User: The target is tRNA-(Ms[2]io[6]A)-hydroxylase from Myxococcia.

Target sequence: MLRLLVDTDPDWIGIALTDLDQILVDHAHLEKKAASHAFGVLFKHPEQVTLQRPLARLACEELGHFELVLDHLERRGGKLERIKPAAYAGRLRAIERGEPHRLIDSLLMASVIEARSCERMKILSEHVPDQALAKMYRGLLASEARHHQLYVDLAISIFGESRAMSRLAEILEHEAKIIGKAPREPRIHG

Starting binder sequence: RRRFRRFLSREEREELMDMFDRMMAILERMAERNRGNPELRAFLRQAMRMLRRIFREFFEEER

Predicted structure:
């Protein structure tokens, strides 16, 4: 269960298929950022014992995903290139709060990003004509869904179910408003 | 001294060390395979430095 309030616009997949190599470059950057995010939380919160093993495991999986996406990009004749940041993550984080709410928002923003990624990768797995890419995206779905739920579970364990789920609901309502306003680009969160 | 022991069991420390070793192996392998990509190489070096700092902070041995 990904908890997203709105489905991806049906037109998104047609846009994504216009440039699968840009999708892969974007996807690789997202995996890199997901790993970097987990590292950042571990670095900033060494006293939060409940985060240590789950986030280390998540970061390891994200690095493996990063390598896998790079392998497919290389197979197709591309390579990782600099691209402009997509608007989605910045818009999602516009409601991110400062201390003492920084950790709960950091975990829950990550959870929502993972959910949308999972939902978009499912669509890619069903529509991309490159069978190796379809297999890759299909293979990533379980881990993306687990990462979503892991971040929710960590927020609950640290802050309590009522507070975590109330804040998650606020972020999900915000996400629903911004996902439909993304520039029409061949990006995972476009 | 006993407060630190409450944070991690021996089994938890071993599992976390194995995960850090696996992450370093992935980063090192990617760095070797991608010597010709300066932007990726810079990210990989930064990630390895951050991992080493995290490892030292969580598992640092007294002298």
């Amino acid at each position: 269960m990904l908890r997203l309030l709105v489905d991806t616009d049906p037109d998104w997949i047609g846009i994504a298929l216009t440039d699968l190599d840009q999708i892969l470059v974007d996807h690789a950057h997202l995996e890199k950022k997901a790993a970097s995010h987990a590292f950042g939380v571990l670095f900033k919160h060494p006293e939060q014992v409940t985060l240590q093993r789950p986030l280390a495991r998540l970061a390891c999986e994200e690095l493996g995903h990063f390598e896998l996406v790079l392998d497919h990009l290389e197979r197709r004749g591309g390579k990782l290139e600099r691209i402009k940041p997509a608007a989605y993550a910045g818009r999602l984080r516009a409601i991110e709060r400062g201390e003492p709410h920084r950790l709960i928002d950091s975990l829950l923003m990550a959870s929502v990003i993972e959910a949308r990624s999972c939902e978009r990768m499912k669509i890619l797995s069903e529509h991309v004509p490159d069978q190796a890419l379809a297999k890759m995206y299909r293979g990533l779905l379980a881990s993306e869904a687990r990462h979503h739920q892991l971040y929710v579970d960590l927020a609950i364990s640290i802050f309590g179910e009522s507070r975590a789920m109330s804040r998650l609901a606020e972020i999900l309502e915000h996400e629903a408003k911004i996902i439909g306003k993304a520039p029409r680009e061949p990006r995972i969160h476009g | 001294r006993r407060r630190f022991r409450r944070f991690l069991s021996r089994e938890e420390r071993e599992e976390l060390m194995d995960m850090f070793d696996r992450m370093m192996a992935i980063l090192e392998r990617m760095a070797e395979r991608n010597r010709g990509n300066p932007e990726l190489r810079a990210f990989l070096r930064q990630a390895m430095r951050m991992l080493r700092r995290i490892f030292r902070e969580f598992f640092e041995e007294e002298r």

Model: The structures and outcomes discussed here are computed predictions, plausible but untested by experiment.

User: What does E12Y+R29A do to the binder?

Model: Both residues sit in helix 1, with unknown contacts because the starting design cannot be placed reliably on the target. Predicted affinity is lower. The variant's placement is also uncertain, so contacts offer no explanation. The starting design remains the parent, the design on which the next mutation is made.

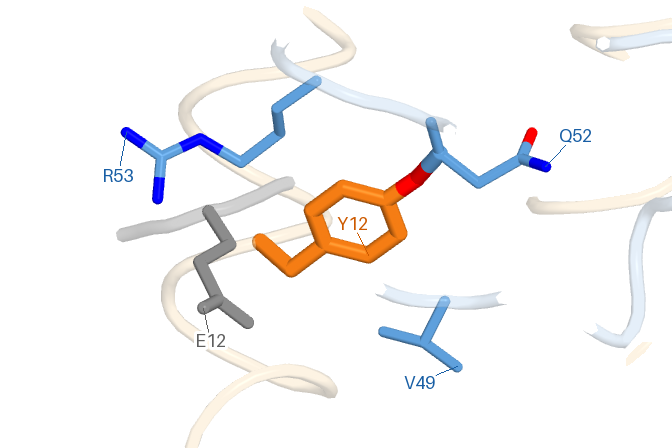
E12Y with target V49, Q52 and R53, showing the old side chain in gray, the new one in orange and target residues in blue. Each close-up shows one of several predicted models, with close polar atoms joined by dashes; the description keeps to bonds found in a majority of the models.

User: What about E39K?

Model: Binder E39, in helix 2, likewise has no assignable partners. The variant is a poorer predicted binder and is dropped. Reversing the charge yields no dependable binding mode, leaving the cause unclear.

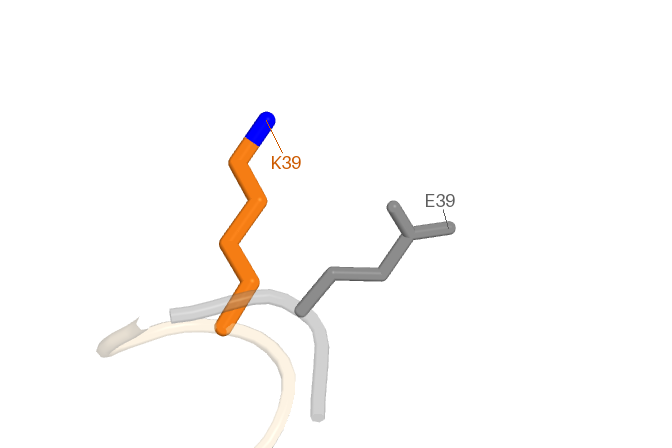
E39K, with the old binder laid onto the new pose and no target residue near enough to draw.

User: And N34F?

Model: Binder N34 lies in the loop between the helices, with no known contacts. Predicted affinity is far higher, and this variant becomes the parent. The binder now adopts a defined position, with its F34 against target L70. A large nonpolar ring resting on leucine probably supplies an anchor that the small, polar asparagine cannot.

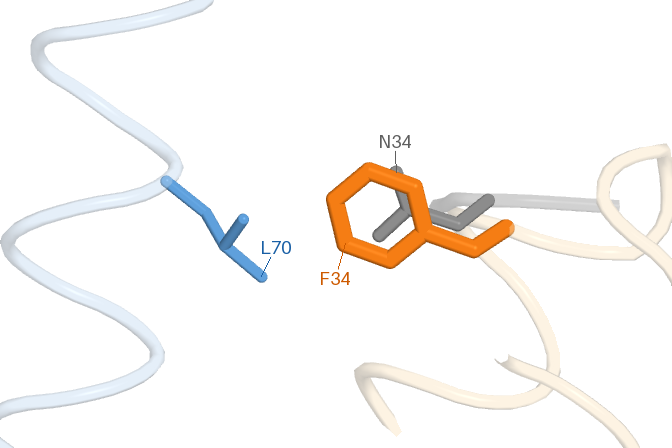
N34F with target L70.

User: How does M23A+R33K fare?

Model: In binder helix 1, M23 contacts target F39, A56, A59, C60 and L63, while R33 forms salt bridges with target D71 and E74. The pair gives a better predicted binder, and both mutations carry forward.

A23 only grazes target F39, C60 and L63, and K33 pairs with target E67 and D71. Elsewhere, binder N37 gains a hydrogen bond to the backbone of target L80, and binder E39 settles against target H29 and L80. The smaller alanine may let the binder seat differently, but neither mutation can be credited alone.

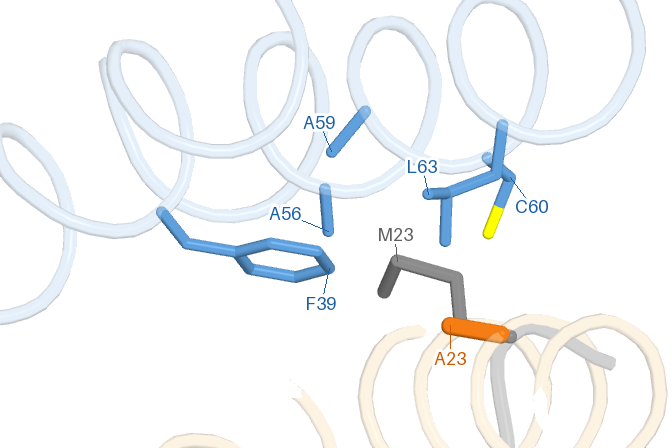
M23A with target F39, A56, A59, C60 and L63.

User: What happens with R2K?

Model: R2, in the binder's N-terminal loop, has no persistent target contact. Predicted affinity is essentially unchanged, so the parent stays. K2 also finds no lasting partner, which fits a mild swap at an unengaged position. Binder E57 and F58 gain contacts with target F43 and L42, respectively, while binder F43 loses target L63, with no evident net effect.

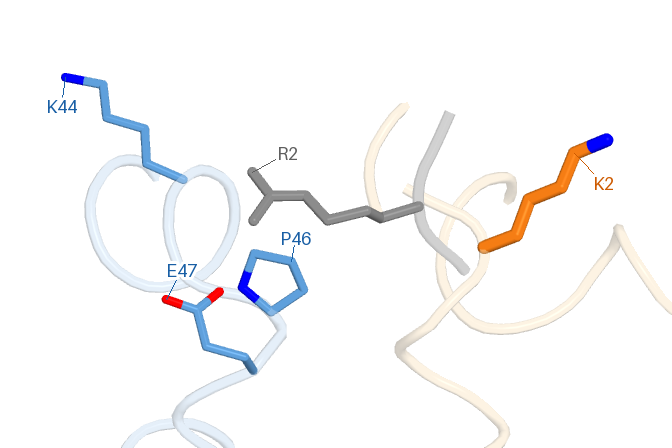
R2K with target K44, P46 and E47.

User: And F43H in the binder?

Model: This helix 2 phenylalanine rests against target K32, L63 and F66. The variant is a far poorer predicted binder and is discarded. It no longer has a reliable placement, suggesting that the smaller, more polar histidine ring cannot replace phenylalanine in this largely nonpolar site.

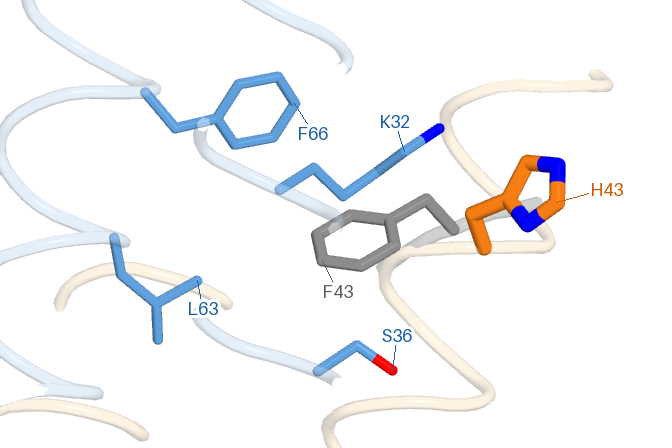
F43H with target K32, S36, L63 and F66.

User: What does E39V do?

Model: Binder E39 now touches target H29, L80 and R82, forming a salt bridge with R82. Predicted affinity is higher, and E39V joins the parent. V39 lies against target L80, E81 and R82. A compact nonpolar side chain seems to fit this target loop well enough to outweigh the lost salt bridge, perhaps because it is easier to shield from water than a charge.

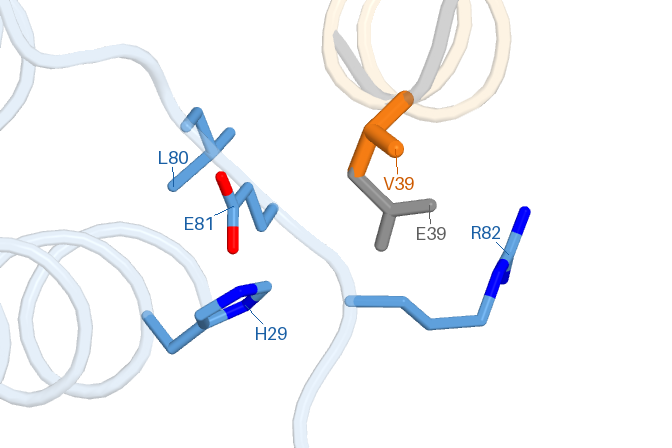
E39V with target H29, L80, E81 and R82.

User: How about F20G?

Model: F20, in binder helix 1, leans on target F39 and L42. Predicted affinity is much lower, so F20 stays. Glycine makes no lasting target contact. It removes the hydrophobic side chain and tends to destabilize helices, and either effect could contribute.

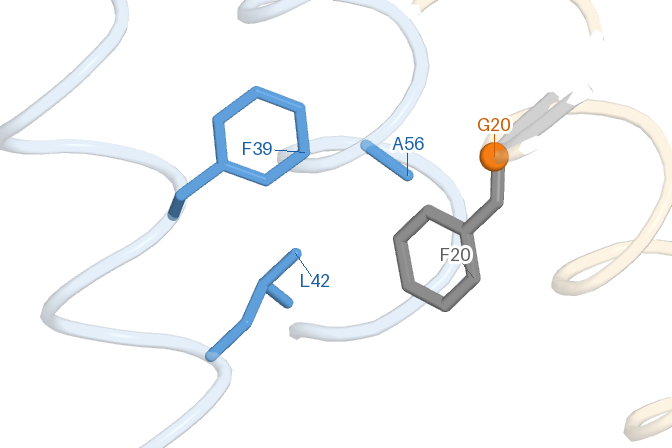
F20G with target F39, L42 and A56.

User: What about E15R?

Model: E15, in binder helix 1, lies along target R53 and forms salt bridges with target R53 and R57. The result is a much poorer predicted binder, which is set aside. R15 still touches target R53 but brings two positive charges together, and binder E12 loses its own bridge to that arginine. Replacing attraction with repulsion is the likely cost.

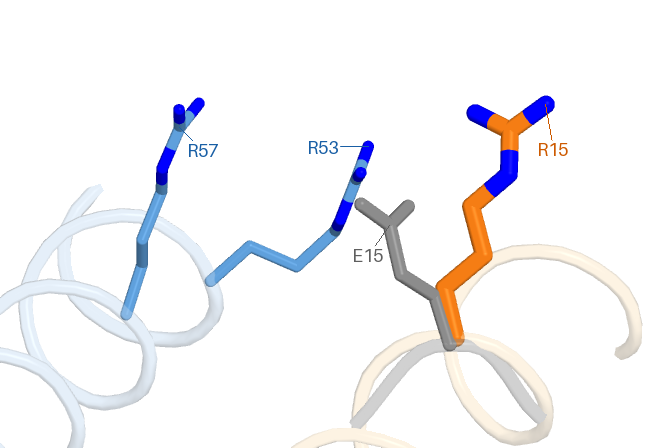
E15R with target R53 and R57.

User: And M50Q?

Model: M50, in binder helix 2, sits on target F39. With glutamine, predicted affinity is lower, and the parent is retained. Q50 only brushes target S36, F39 and G40. Although similar in size, its polar amide probably suits the aromatic surface less well than methionine does.

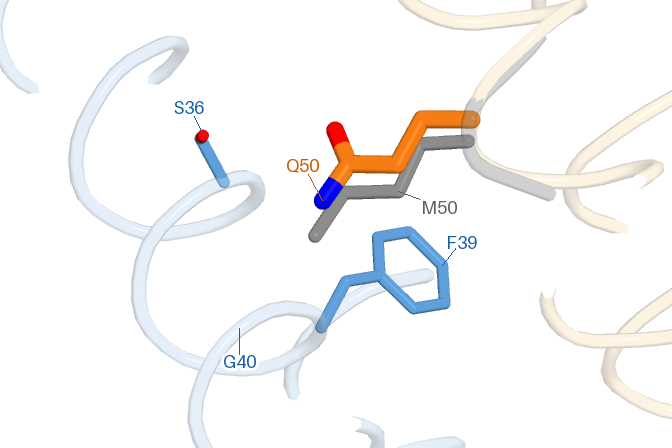
M50Q with target S36, F39 and G40.

User: What comes of F43D+F59V?

Model: Both lie in binder helix 2, where F43 now contacts target K32 and F66, and F59 has no consistent partner. Predicted affinity is far lower, and neither mutation is kept.

D43 touches target K32 and forms a salt bridge with it but loses target F66, while V59 stays unengaged. Binder E12 and M19 lose interactions with target R53, and binder F20 loses target L42, although binder F4 gains target F43. The missing ring at binder position 43 is a plausible cause, but this pair cannot separate the two mutations.

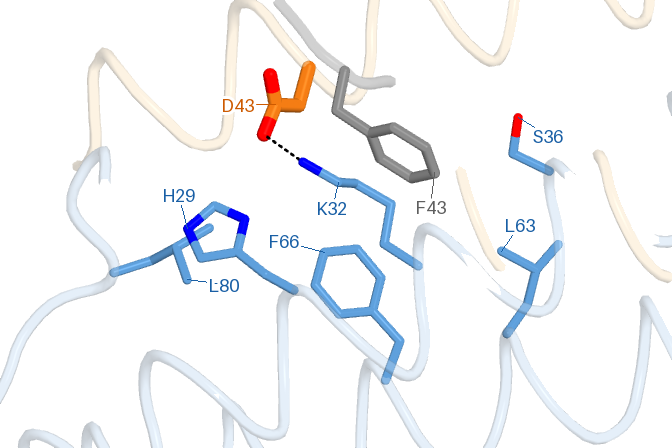
F43D from the double mutant, with target H29, K32, S36, L63, F66 and L80.

User: And F43D alone?

Model: Binder F43 again starts against target K32 and F66. This too is a far poorer predicted binder and is dropped, so F43D does heavy damage without F59V. D43 bridges to target K32, but binder F20, V39 and R53 lose target L42, L80 and F43, respectively. New contacts of binder A23 with target F39 and binder E57 with target F43 do not compensate. A charge pair apparently cannot replace the aromatic packing.

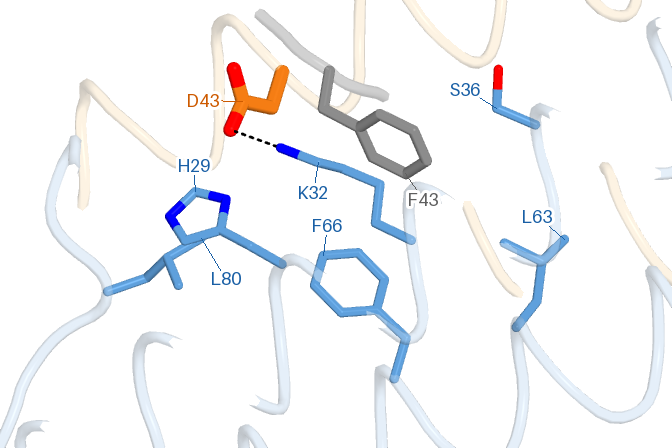
F43D alone, with target H29, K32, S36, L63, F66 and L80.

User: How does E15V fare?

Model: The parent's E15 pairs with target R53 and R57. Predicted affinity is lower, so glutamate stays. V15 touches target R53 but cannot form salt bridges. The bridge from binder E12 to target R53 also goes, as do contacts of binder L8 and F20 with target V49 and L42. The penalty is milder than for E15R, consistent with losing attraction without adding repulsion.

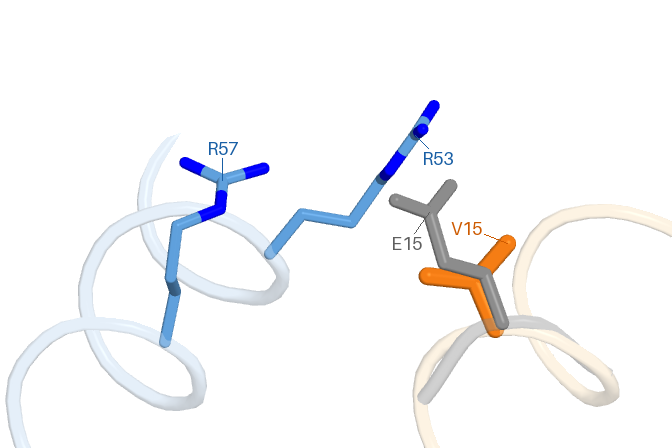
E15V with target R53 and R57.

User: What about L51V?

Model: L51, in binder helix 2, contacts target F39. The variant is a comparable predicted binder and does not displace the parent. V51 still reaches target F39, so a smaller hydrophobic side chain seems sufficient. Binder F20 loses target L42 here too, suggesting that this contact alone is not decisive.

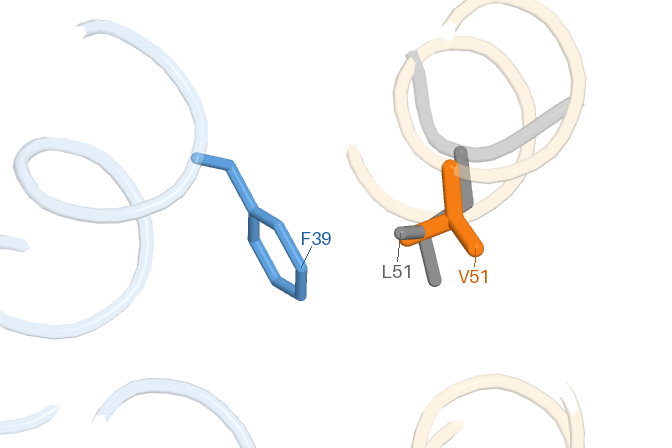
L51V with target F39.

User: What does F34N do?

Model: Binder F34 rests on target L70 and E74, and this mutation restores the starting residue. Predicted affinity is much lower, so F34 is kept. N34 has no stable target partner, and binder K33 loses its bridge to target E67, though binder F7 gains target V49. The ring appears to remain an anchor even with the later mutations present.

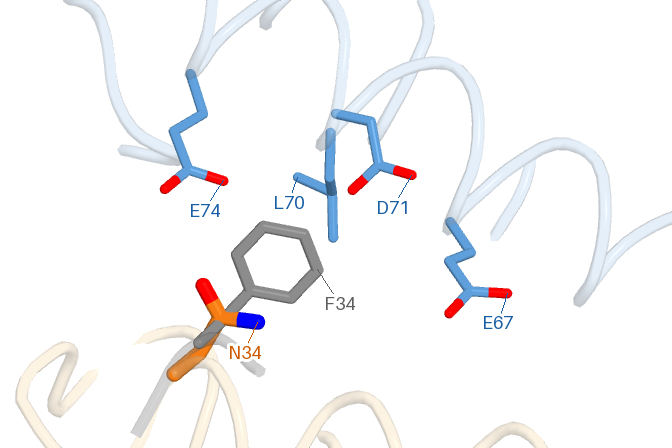
F34N with target E67, L70, D71 and E74.

User: And F43M?

Model: This replaces the binder ring that meets target K32 and F66. It makes a much poorer predicted binder and is not adopted. M43 touches target H29, K32 and L80 but misses F66. Binder V39 loses target L80, while binder A23 and E57 gain target F39 and F43, respectively. Taken with histidine and aspartate, this suggests that the site needs phenylalanine's shape as well as its nonpolar character.

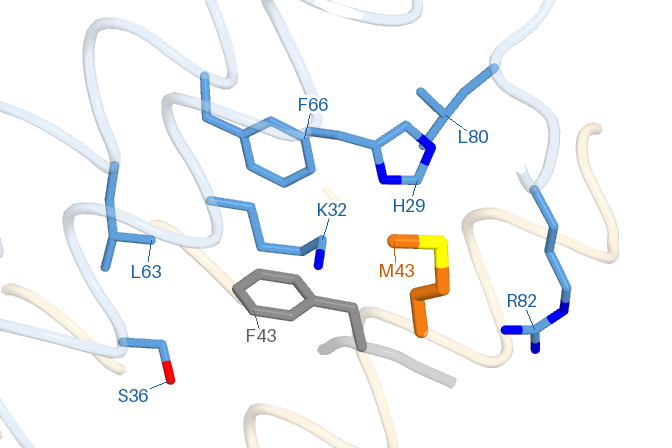
F43M with target H29, K32, S36, L63, F66, L80 and R82.

User: How about N37Q?

Model: N37, in the binder's connecting loop, hydrogen-bonds to the backbone of target L80. Predicted affinity is lower, and the parent stands. Q37 keeps that bond and adds contact with target K79, while binder A23 gains target F39. These contacts do not explain the decline.

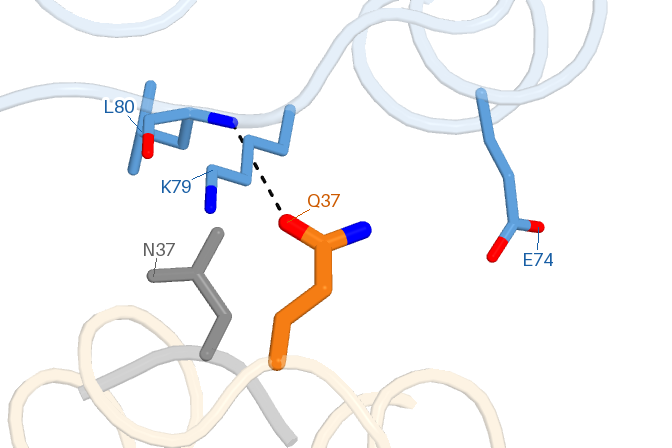
N37Q with target E74, K79 and L80.

User: Which design is best overall?

Model: The one carrying M23A+R33K+N34F+E39V. It is a far better predicted binder than the starting design, with a confidently modelled interface.

Its sequence: RRRFRRFLSREEREELMDMFDRAMAILERMAEKFRGNPVLRAFLRQAMRMLRRIFREFFEEER

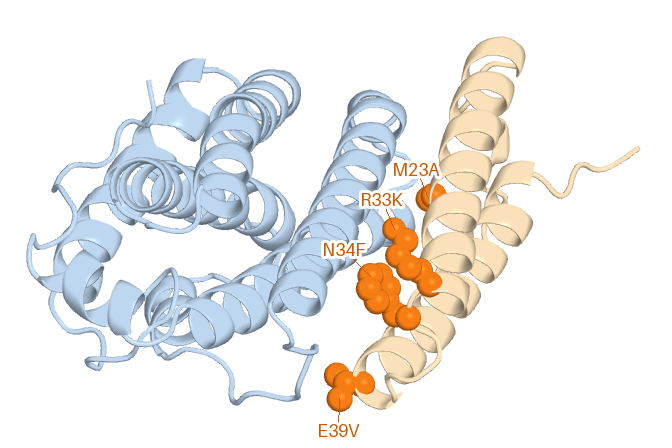
The final complex, with the target in pale blue, the binder in pale orange and side chains that differ from the start as orange spheres.

User: What does this target want from a binder?

Model: The predictions favor phenylalanines at binder position 34 against target L70 and E74, at 43 against target K32 and F66, and at 20 against target F39 and L42. Target F39 also draws nonpolar contacts from binder M50, L51 and I54, with valine tolerated at 51.

They also favor complementary charges along helix 1: binder E15 facing target R53 and R57, with binder E12 alongside, and binder R29 and K33 facing the acidic patch around target E67. Binder A23 and K33 are supported only as a pair. Beside the target loop containing L80, the preferred binder residues are N37, with its short amide, and the compact, nonpolar V39.

In the binder, the predictions argue against replacing those three rings, making position 15 neutral or especially positive, putting a polar amide at 50, or lengthening the side chain at 37.